Q: What is the target, and what does the binder's site on it look like?

A: The target is a thioredoxin from an unclassified cyanobacterium, one of a family of small proteins that pass electrons to others through a pair of cysteines. The starting antibody sits on a stretch near the N-terminus, on part of a neighbouring helix and on a nearby loop and strand. The site mixes greasy patches with several acidic residues.

Q: Here are the sequences, each chain numbered straight through from its first residue, with H: for heavy and L: for light.
The target: MSQVIHVDESNFPSVVVESDIPVVLDFYAPWCGPCRRLAPELDKLAVEFAGSVKIVKVNVDENSKLADAYQVRGLPTILFMKDGEVVDQHAGLLSLAQLRSYVLRLQ
The starting binder, our first template: VH: QVQLVQSGSEVKKPGASVTVSCKASGYTSSYVRIHWVRQAPGQGLEWIGWIIPIIGFTNYGQKFEDRVSMTRETSISTAYMELRSLRSDDTAVYYCLTTKTRSGRHLYYWGQGTLVTVSS VL: DIQMTQSPSTLSASVGDRVTITCRASQTVYNYLAWYQQKPGKAPNILIYKASNLYNGVPARFSGGGSGTEFTLTISGLQPDDFATYYCQQLYGASSTFGQGTKVEIK

Co-folded model of the target and the binder:
């Protein structure tokens, strides 16, 4: 069972904005090559930080209003969130080591 | 210590608009989602919509979608709800409600309510 | 929209009684459910958040149960101050809908 959570515009406020723990939010699309390369790293991250960080994905093809609200320009775009606020972000691939570094700063 | 203070009661004619304000006191950056809820005389609670103030993202009940706008002014920690094309069945007490703060605390504060009366 | 159906609409009870109010969702809301108490002429007050967590300052005779689609509010040993109207609210979906309310009256 994947520990990465998929959200859409309907459950985004409850799952992400009102999360009790920090959130790593990945804006992706199925056609995005770098997004597909990022996916296994996010799976590993989700296992490593289970219970302390949520790893969440949003498909921009199906959630354009949400992507626009966060001014997503390129894919993947990764937001590092705490208490409903974006505290860090990155456009493009990140290695697991880089992802881990961002997550530790969320804590 | 945290309070939601709403604007005063209003009397309107059918076809007019009303704007209700909701000001958070205490810590101005504490709220992550503001709901608007109304209660007609003798009736239950009816959800109108919500706003996530930090990004301005909104969702409205299908019944209200064409007539409601929810906005905010973060510099004064105030949310606004405008209801347009008022009808007599819009007569109700209007509440703002927060369900969580940005400090991670679970806060379920209601504003004191604003009576809006729509009469010809 | 997720429909919330609350039962009963009215119940008559005596001081000391154990009363149970049920709220049913048309689809899963997981544990994103709140219970409120409202007295005439006043704004509602929170009792229970996230289905089962007693809000700070609420008497221990109140308890919440359930998850997914079926939820209960129980008052063990009803007191005079508990004669009021009770509402559930789901906070999971795009809309944040309420049950229609349960009025608890003195027998």
């Amino acid at each position: 069972m994947s520990q990465v959570i998929h959200v859409d515009e309907s459950n985004f406020p409850s799952v992400v904005v009102e999360s009790d723990i920090p959130v790593v939010l990945d804006f992706y699309a199925p056609w995005c090559g770098p997004c597909r390369r990022l996916a296994p790293e996010l799976d590993k991250l989700a296992v490593e930080f289970a219970g302390s960080v949520k790893i969440v994905k949003v498909n921009v093809d199906e959630n354009s209003k949400l992507a626009d609200a966060y001014q997503v320009r390129g894919l993947p775009t990764i937001l590092f969130m705490k208490d409903g606020e974006v505290v860090d972000q990155h456009a493009g691939l990140l290695s697991l080591a880089q992802l881990r570094s961002y997550v530790l700063r969320l804590q | 210590q945290v309070q939601l203070v709403q604007s005063g009661s209003e009397v309107k004619k059918p076809g007019a608009s009303v704007t209700v304000s909701c000001k958070a006191s205490g810590y101005t950056s504490s709220y992550v989602r503001i709901h608007w809820v109304r209660q007609a005389p003798g009736q239950g609670l009816e959800w109108i919509g919500w706003i996530i103030p930090i990004i301005g993202f909104t969702n409205y009940g299908q019944k209200f979608e064409d007539r409601v706008s929810m906005t905010r002014e973060t510099s004064i920690s105030t949310a606004y709800m405008e209801l347009r094309s008022l009808r007599s069945d819009d007569t109700a007490v209007y509440y703002c409600l927060t369900t969580k703060t940005r400090s991670g605390r679970h806060l379920y504060y209601w504003g004191q309510g604003t009576l809006v009366t729509v009469s010809s | 929209d997720i429909q919330m159906t609350q039962s009963p609409s009215t119940l008559s009870a005596s001081v000391g009684d154990r009363v149970t109010i049920t709220c049913r969702a048309s689809q899963t809301v997981y544990n994103y459910l709140a219970w409120y108490q409202q007295k005439p002429g006043k704004a509602p007050n929170i009792l229970i958040y996230k289905a089962s967590n007693l809000y700070n300052g609420v008497p221990a005779r109140f308890s919440g149960g359930g998850s997914g689609t079926e939820f209960t509010l129980t008052i063990s040993g009803l007191q005079p101050d508990d004669f009021a109207t009770y509402y559930c609210q789901q906070l999971y979906g795009a809309s944040s809908t309420f049950g229609q309310g349960t009025k608890v009256e003195i027998k």
What holds it in place, and how do we know?

A: We know only by calculation: both the complexes and the verdicts on each change are computer predictions judged at the interface, not laboratory measurements. In the starting model, H:R33 forms a salt bridge with target E18, while H:K100 and L:K50 do the same with D20. H:W50 and H:I52 press on P13, H:F57 covers E9, K65 and L66, and L:Y92 packs against N11 and hydrogen-bonds to it.

Q: Round 1 is L:Y92E, in CDR-L3. With respect to the target, does this variant bind more tightly than the template?

A: No; predicted binding is far weaker, and the template stays. L:Y92 also makes a backbone hydrogen bond to target S14. With glutamate, the model finds no binding pose it can trust, so there are no new contacts to read. A likely reason is that glutamate has no aromatic ring to lay against N11.

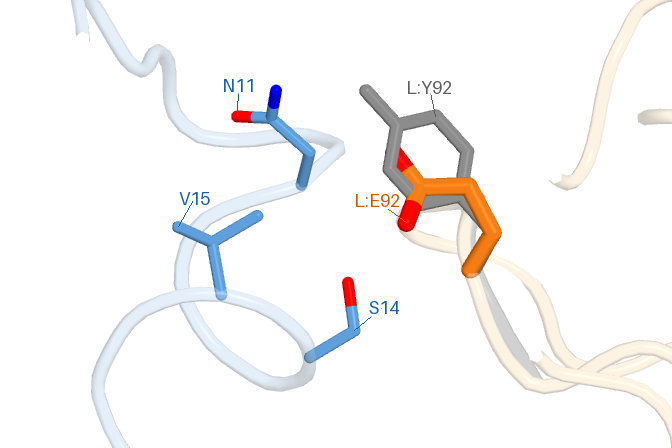
Close-up of L:Y92E laid onto the earlier pose, with the old side chain in gray, the new one in orange and target N11, S14 and V15 in blue. These views use one predicted model apiece and draw its polar contacts as dashes; the text goes by what most predictions agree on, which may be fewer bonds.

Q: Round 2 is H:V32L+H:R33K, neighbours in CDR-H1. Classify the variant as affinity-enhancing, affinity-reducing, or neutral toward the target.

A: Affinity-reducing, by a large predicted margin, so the template is unchanged. Before, H:V32 packs on V17, and H:R33 packs on P13 and E18 as well as pairing with E18's charge. Afterwards the pose is unreliable. Lysine keeps the positive charge, so charge alone apparently doesn't rescue the pair, but the two changes can't be separated.

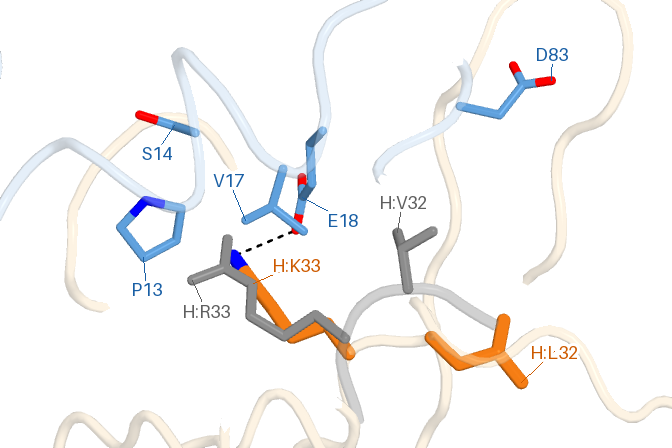
Close-up of H:V32L and H:R33K, with target P13, S14, V17, E18 and D83.

Q: Round 3 is L:Y92I+L:G93M, both in CDR-L3. Could it boost the avidity of the binder for the target?

A: No, it is predicted to weaken binding, and by a lot; the template stays. L:Y92 loses its ring again, this time to a greasy side chain that cannot hydrogen-bond to N11. L:G93 only grazes S10 beforehand. The model again gives no dependable pose, so methionine's share of the damage is unknown.

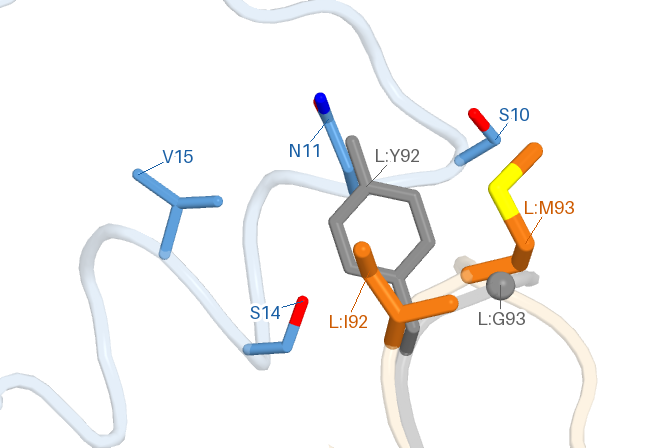
Close-up of L:Y92I and L:G93M laid onto the earlier pose, with target S10, N11, S14 and V15.

Q: Round 4 is H:R33L in CDR-H1 plus L:Y32N in CDR-L1. Say whether it raises binding.

A: It doesn't; the prediction is that it lowers it, and the template holds. H:L33 still packs on P13 and E18, but the salt bridge with E18 is gone, as an uncharged side chain must leave it. L:Y32 packs on S14, whereas the smaller L:N32 only grazes it. Either loss could contribute.

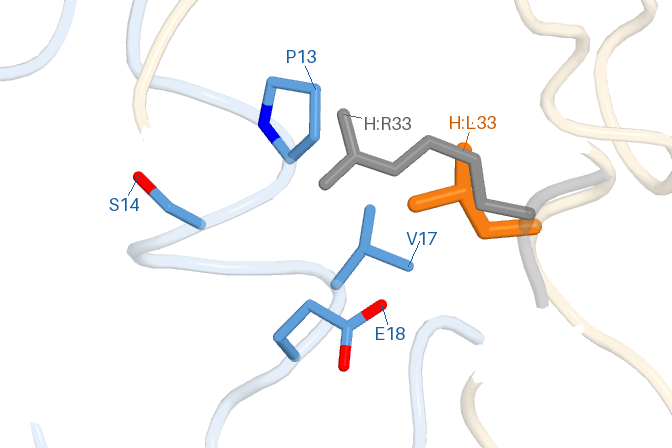
Close-up of H:R33L, with target P13, S14, V17 and E18.

Q: Round 5 is H:F57Y in CDR-H2 plus L:Y92E. Tell me plainly whether it helps or harms the binder's binding.

A: Harms, and badly, in the prediction; the template stays. H:F57 starts out packed on E9, K65 and L66, but no trustworthy pose shows what tyrosine does there. L:Y92E alone already fares this poorly in round 1, so this round says little about H:F57Y.

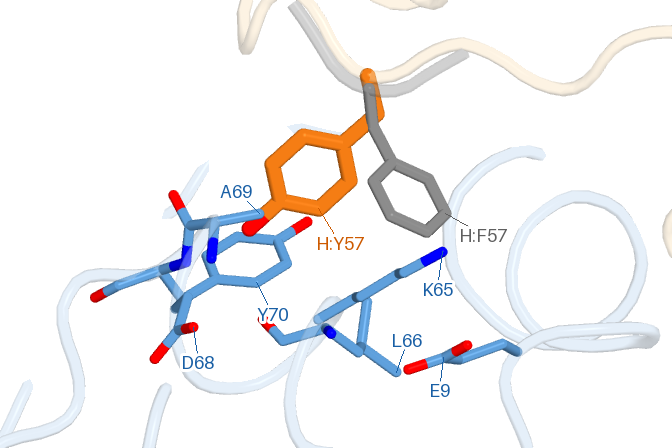
Close-up of H:F57Y laid onto the earlier pose, with target E9, K65, L66, D68, A69 and Y70.

Q: Round 6 is L:G93V in CDR-L3. With respect to the target, does this variant bind more tightly than the template?

A: Yes, it is predicted to bind more tightly, and L:G93V carries forward into a new template. Glycine has no side chain to offer and merely brushes S10; valine packs on both S10 and N11. As this is the only change, the gain is its own, probably through that added nonpolar contact.

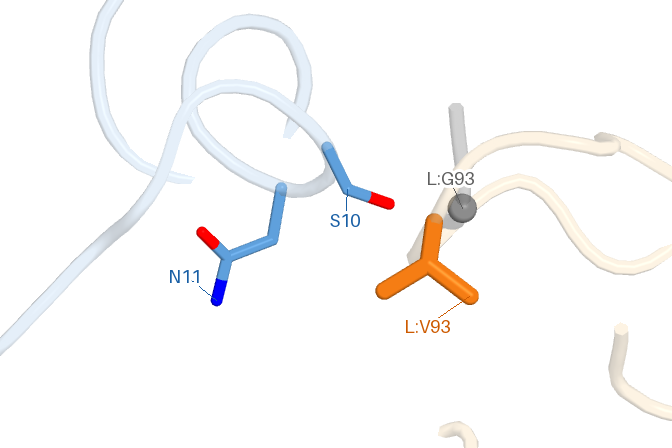
Close-up of L:G93V, with target S10 and N11.

Q: Round 7 is H:R33G in CDR-H1, H:G104V in CDR-H3 and L:V93N in CDR-L3. Classify the variant as affinity-enhancing, affinity-reducing, or neutral toward the target.

A: Affinity-reducing, with a large predicted drop; the template is kept. H:G33 has no lasting contact, so the packing on P13 and E18 and the salt bridge all vanish. L:N93 keeps S10 but loses N11, and H:V104 gains nothing steady. H:K100 does pick up a salt bridge with D83, which evidently doesn't make up the difference. Losing arginine's charge and bulk is a plausible cause, though three changes are mixed here.

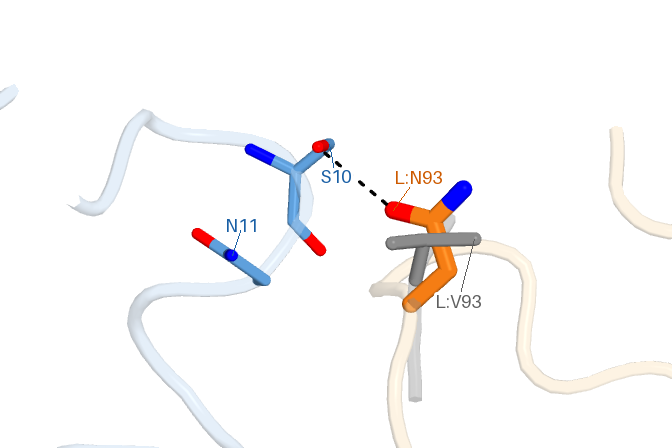
Close-up of L:V93N, with target S10 and N11.

Q: Round 8 is H:V32G in CDR-H1 plus H:I52L in CDR-H2. Could it boost the avidity of the binder for the target?

A: Yes, the prediction is that it boosts binding, and both changes join the template. H:I52 packs on F12 and P13; H:L52 keeps those and adds V17, a sensible match of greasy with greasy. Position 32 only grazes the target before and after. Next door, H:R33 gains a backbone hydrogen bond to E18. The credit belongs to the pair, since neither is tested alone.

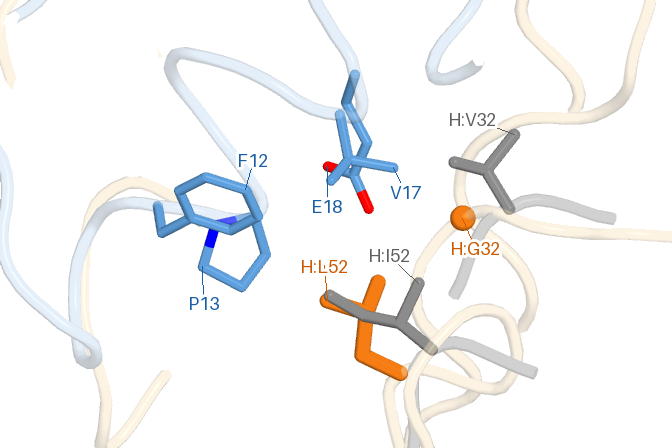
Close-up of H:V32G and H:I52L, with target F12, P13, V17 and E18.

Q: Round 9 is H:T101I in CDR-H3. Say whether it raises binding.

A: It doesn't; predicted binding is flat, and the template stays without it. H:T101 has no steady contact, while H:I101 packs on E18. At the same time H:K100 stops packing on E18, so one contact may simply be traded for another.

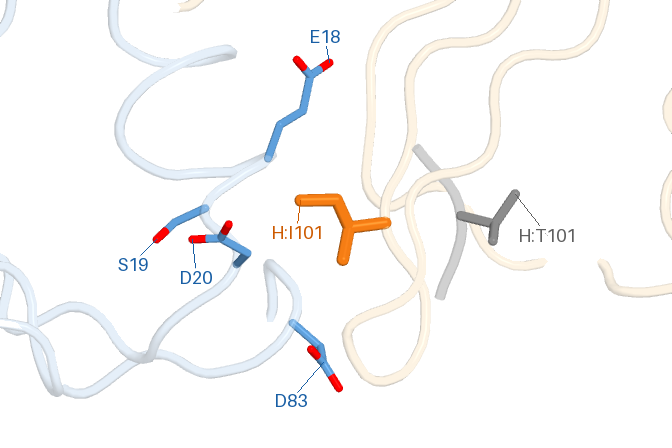
Close-up of H:T101I, the old binder laid onto the new pose, with target E18, S19, D20 and D83.

Q: Round 10 is H:S30T+H:Y31S in CDR-H1 plus H:T101I in CDR-H3. Tell me plainly whether it helps or harms the binder's binding.

A: Helps, according to the prediction, and all three changes enter the template. H:Y31 only grazes V17 and D83, whereas the side chain of H:S31 hydrogen-bonds to D83's backbone. H:I101 now packs on E18, S19 and D83, and H:G104 adds a backbone hydrogen bond to D83. Position 30 touches nothing steadily either way. H:T101I is neutral alone, so the gain seems to need its companions, perhaps through the small polar serine.

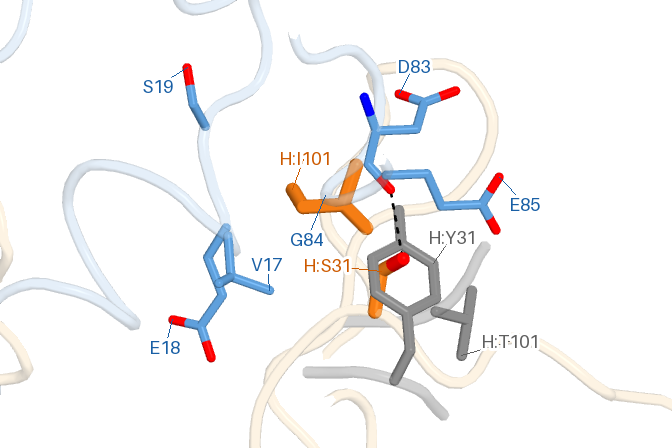
Close-up of H:Y31S and H:T101I, with target V17, E18, S19, D83, G84 and E85.

Q: Round 11 is H:S31L+H:G32E in CDR-H1 plus H:L52Y in CDR-H2. With respect to the target, does this variant bind more tightly than the template?

A: No; predicted binding is far weaker, and the template stands. H:L31 packs on E85 but gives up the hydrogen bond to D83. H:Y52 holds V17 and drops P13. H:E32 makes no steady contact, and H:R33 and H:T99 both lose hydrogen bonds to E18. Placing a negative charge near the acidic E18 may be part of the trouble, but the three changes can't be told apart.

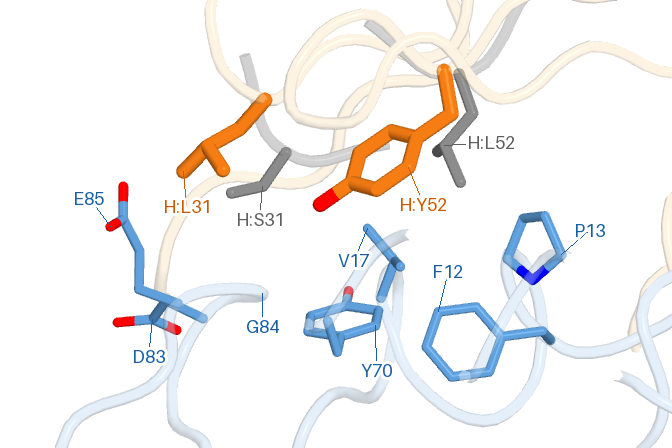
Close-up of H:S31L and H:L52Y, with target F12, P13, V17, Y70, D83, G84 and E85.

Q: Round 12 is H:R33L in CDR-H1 plus H:S103R in CDR-H3. Classify the variant as affinity-enhancing, affinity-reducing, or neutral toward the target.

A: Affinity-reducing, says the prediction, so the template is unchanged. H:L33 keeps P13 but loses everything it had with E18: packing, backbone hydrogen bond and salt bridge. H:R103 keeps the backbone hydrogen bond to D83 that H:S103 makes. The lost charge pairing looks the likelier cause, without being proven.

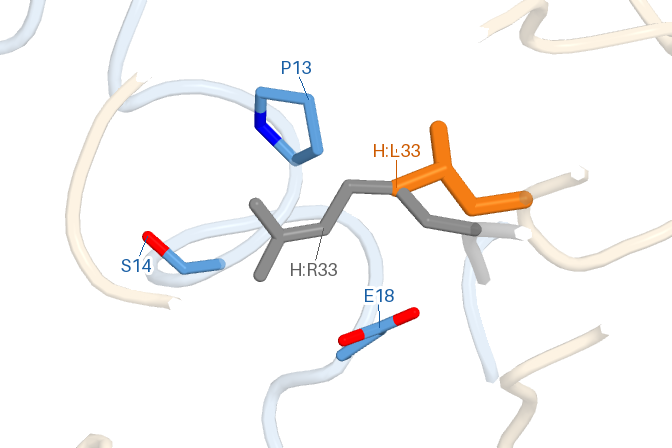
Close-up of H:R33L, with target P13, S14 and E18.

Q: Round 13 is H:R33L in CDR-H1, H:P53I in CDR-H2 and H:H106L in CDR-H3. Could it boost the avidity of the binder for the target?

A: No, the prediction is weaker binding, and the template stays. H:L33 again loses its hold on E18. H:H106 packs on D20 and hydrogen-bonds to it; H:L106 packs on E18 instead, and leucine can't replace that hydrogen bond. Position 53 has no steady contact before or after. The first two losses both fit the result, in unknown proportion.

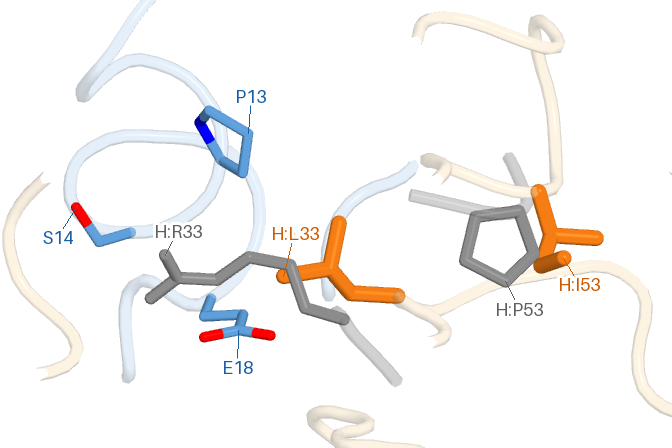
Close-up of H:R33L and H:P53I, with target P13, S14 and E18.

Q: Round 14 is H:S31I in CDR-H1, H:F57P in CDR-H2 and L:Y92I in CDR-L3. Say whether it raises binding.

A: It doesn't; it lowers it greatly in the prediction, and the template holds. At stake are the hydrogen bond from H:S31 to D83, the packing of H:F57 on E9, K65, L66 and A69, and L:Y92's contacts with N11, S14 and V15. The model offers no credible pose, so blame can't be divided. Isoleucine can't supply the hydrogen bonds that the serine and tyrosine side chains make.

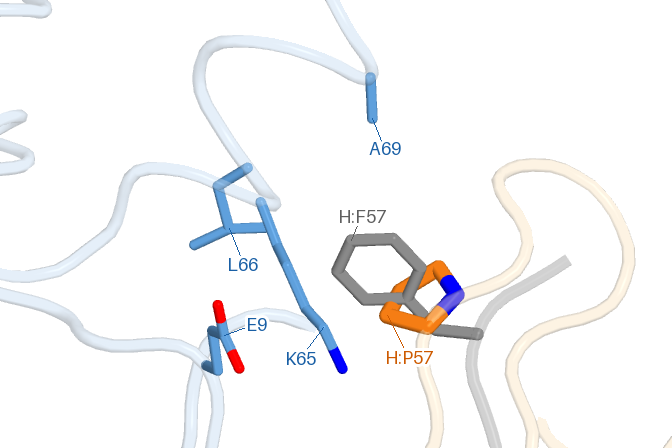
Close-up of H:F57P, with target E9, K65, L66 and A69.

Q: Round 15 is H:R33L in CDR-H1 plus H:I54S in CDR-H2. Tell me plainly whether it helps or harms the binder's binding.

A: Harms, in the prediction; the template stays. H:L33 keeps only P13, with the E18 contacts gone once more. H:I54 merely skims V17, G84 and E85, and H:S54 touches nothing steadily. With so little to lose at 54, the missing arginine charge is the likelier reason, though the changes come together.

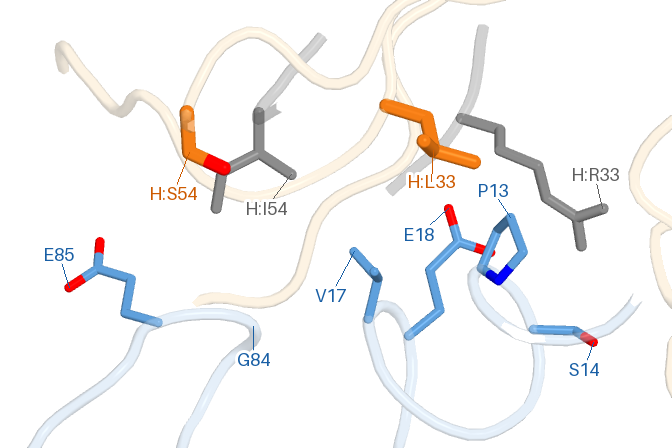
Close-up of H:R33L and H:I54S, with target P13, S14, V17, E18, G84 and E85.

Q: Round 16 is H:G32N in CDR-H1, H:I55V in CDR-H2 and L:Y92Q in CDR-L3. With respect to the target, does this variant bind more tightly than the template?

A: No; predicted binding is far weaker, and the template is kept. H:V55 holds on to A69 and Y70 and even adds F12, but L:Q92 has no steady contact where tyrosine had N11, V15 and S14. The whole pose shifts, and H:R33 and H:W50 both come off P13. Glutamine is polar but has no ring, which may be why it can't stand in for tyrosine; H:G32N could also contribute.

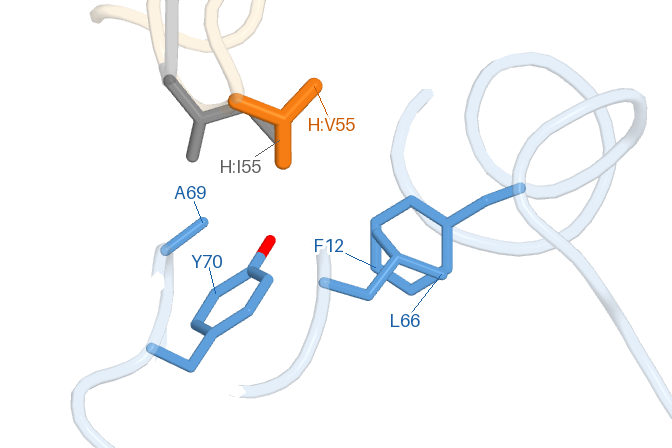
Close-up of H:I55V, with target F12, L66, A69 and Y70.

Q: Which design is the overall best?

A: The template from round 10, carrying H:S30T, H:Y31S, H:V32G, H:I52L, H:T101I and L:G93V. It is predicted to be far better than the start, with a confidently modelled interface, though whether it really binds is unknown.
The final binder: VH: QVQLVQSGSEVKKPGASVTVSCKASGYTSTSGRIHWVRQAPGQGLEWIGWILPIIGFTNYGQKFEDRVSMTRETSISTAYMELRSLRSDDTAVYYCLTTKIRSGRHLYYWGQGTLVTVSS VL: DIQMTQSPSTLSASVGDRVTITCRASQTVYNYLAWYQQKPGKAPNILIYKASNLYNGVPARFSGGGSGTEFTLTISGLQPDDFATYYCQQLYVASSTFGQGTKVEIK

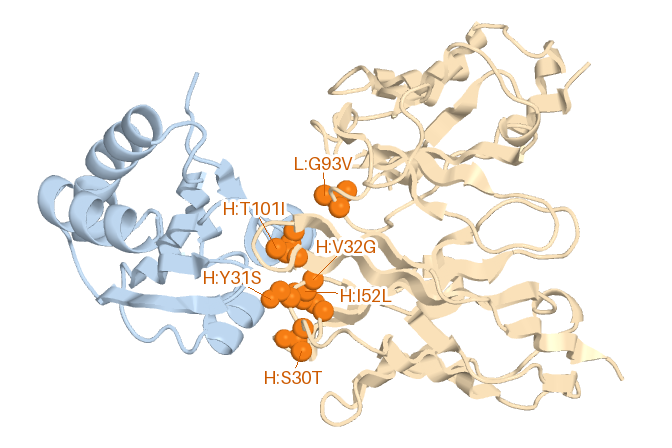
The whole final complex, with the target in pale blue, the binder in pale orange and the side chains that differ from the start as orange spheres.

Q: So what does this target want from a binder?

A: The predictions favor an aromatic side chain that can also hydrogen-bond at L:92, against N11. Glutamate fails there on its own, and isoleucine and glutamine fail in company. They favor arginine at H:33, facing E18 and P13: every variant without it does worse, though always alongside another change. Next to L:92, a small greasy residue at L:93 suits S10 and N11, and valine is the clearest single gain.

In CDR-H2, leucine at H:52 fits the patch of P13 and V17, while H:W50 and H:F57 cover P13 and the E9, K65, L66 and A69 surface; no round tests either aromatic cleanly. Around D83, a small polar residue at H:31 looks useful, with isoleucine at H:101 helping only in company. For D20, L:K50 offers charge and H:H106 a hydrogen bond.

What to avoid is trading away the L:92 ring or the H:33 charge for packing alone. Adding acid beside E18 also looks risky, and glycine at H:32 appears in the best design while glutamate and asparagine there appear only in losing combinations.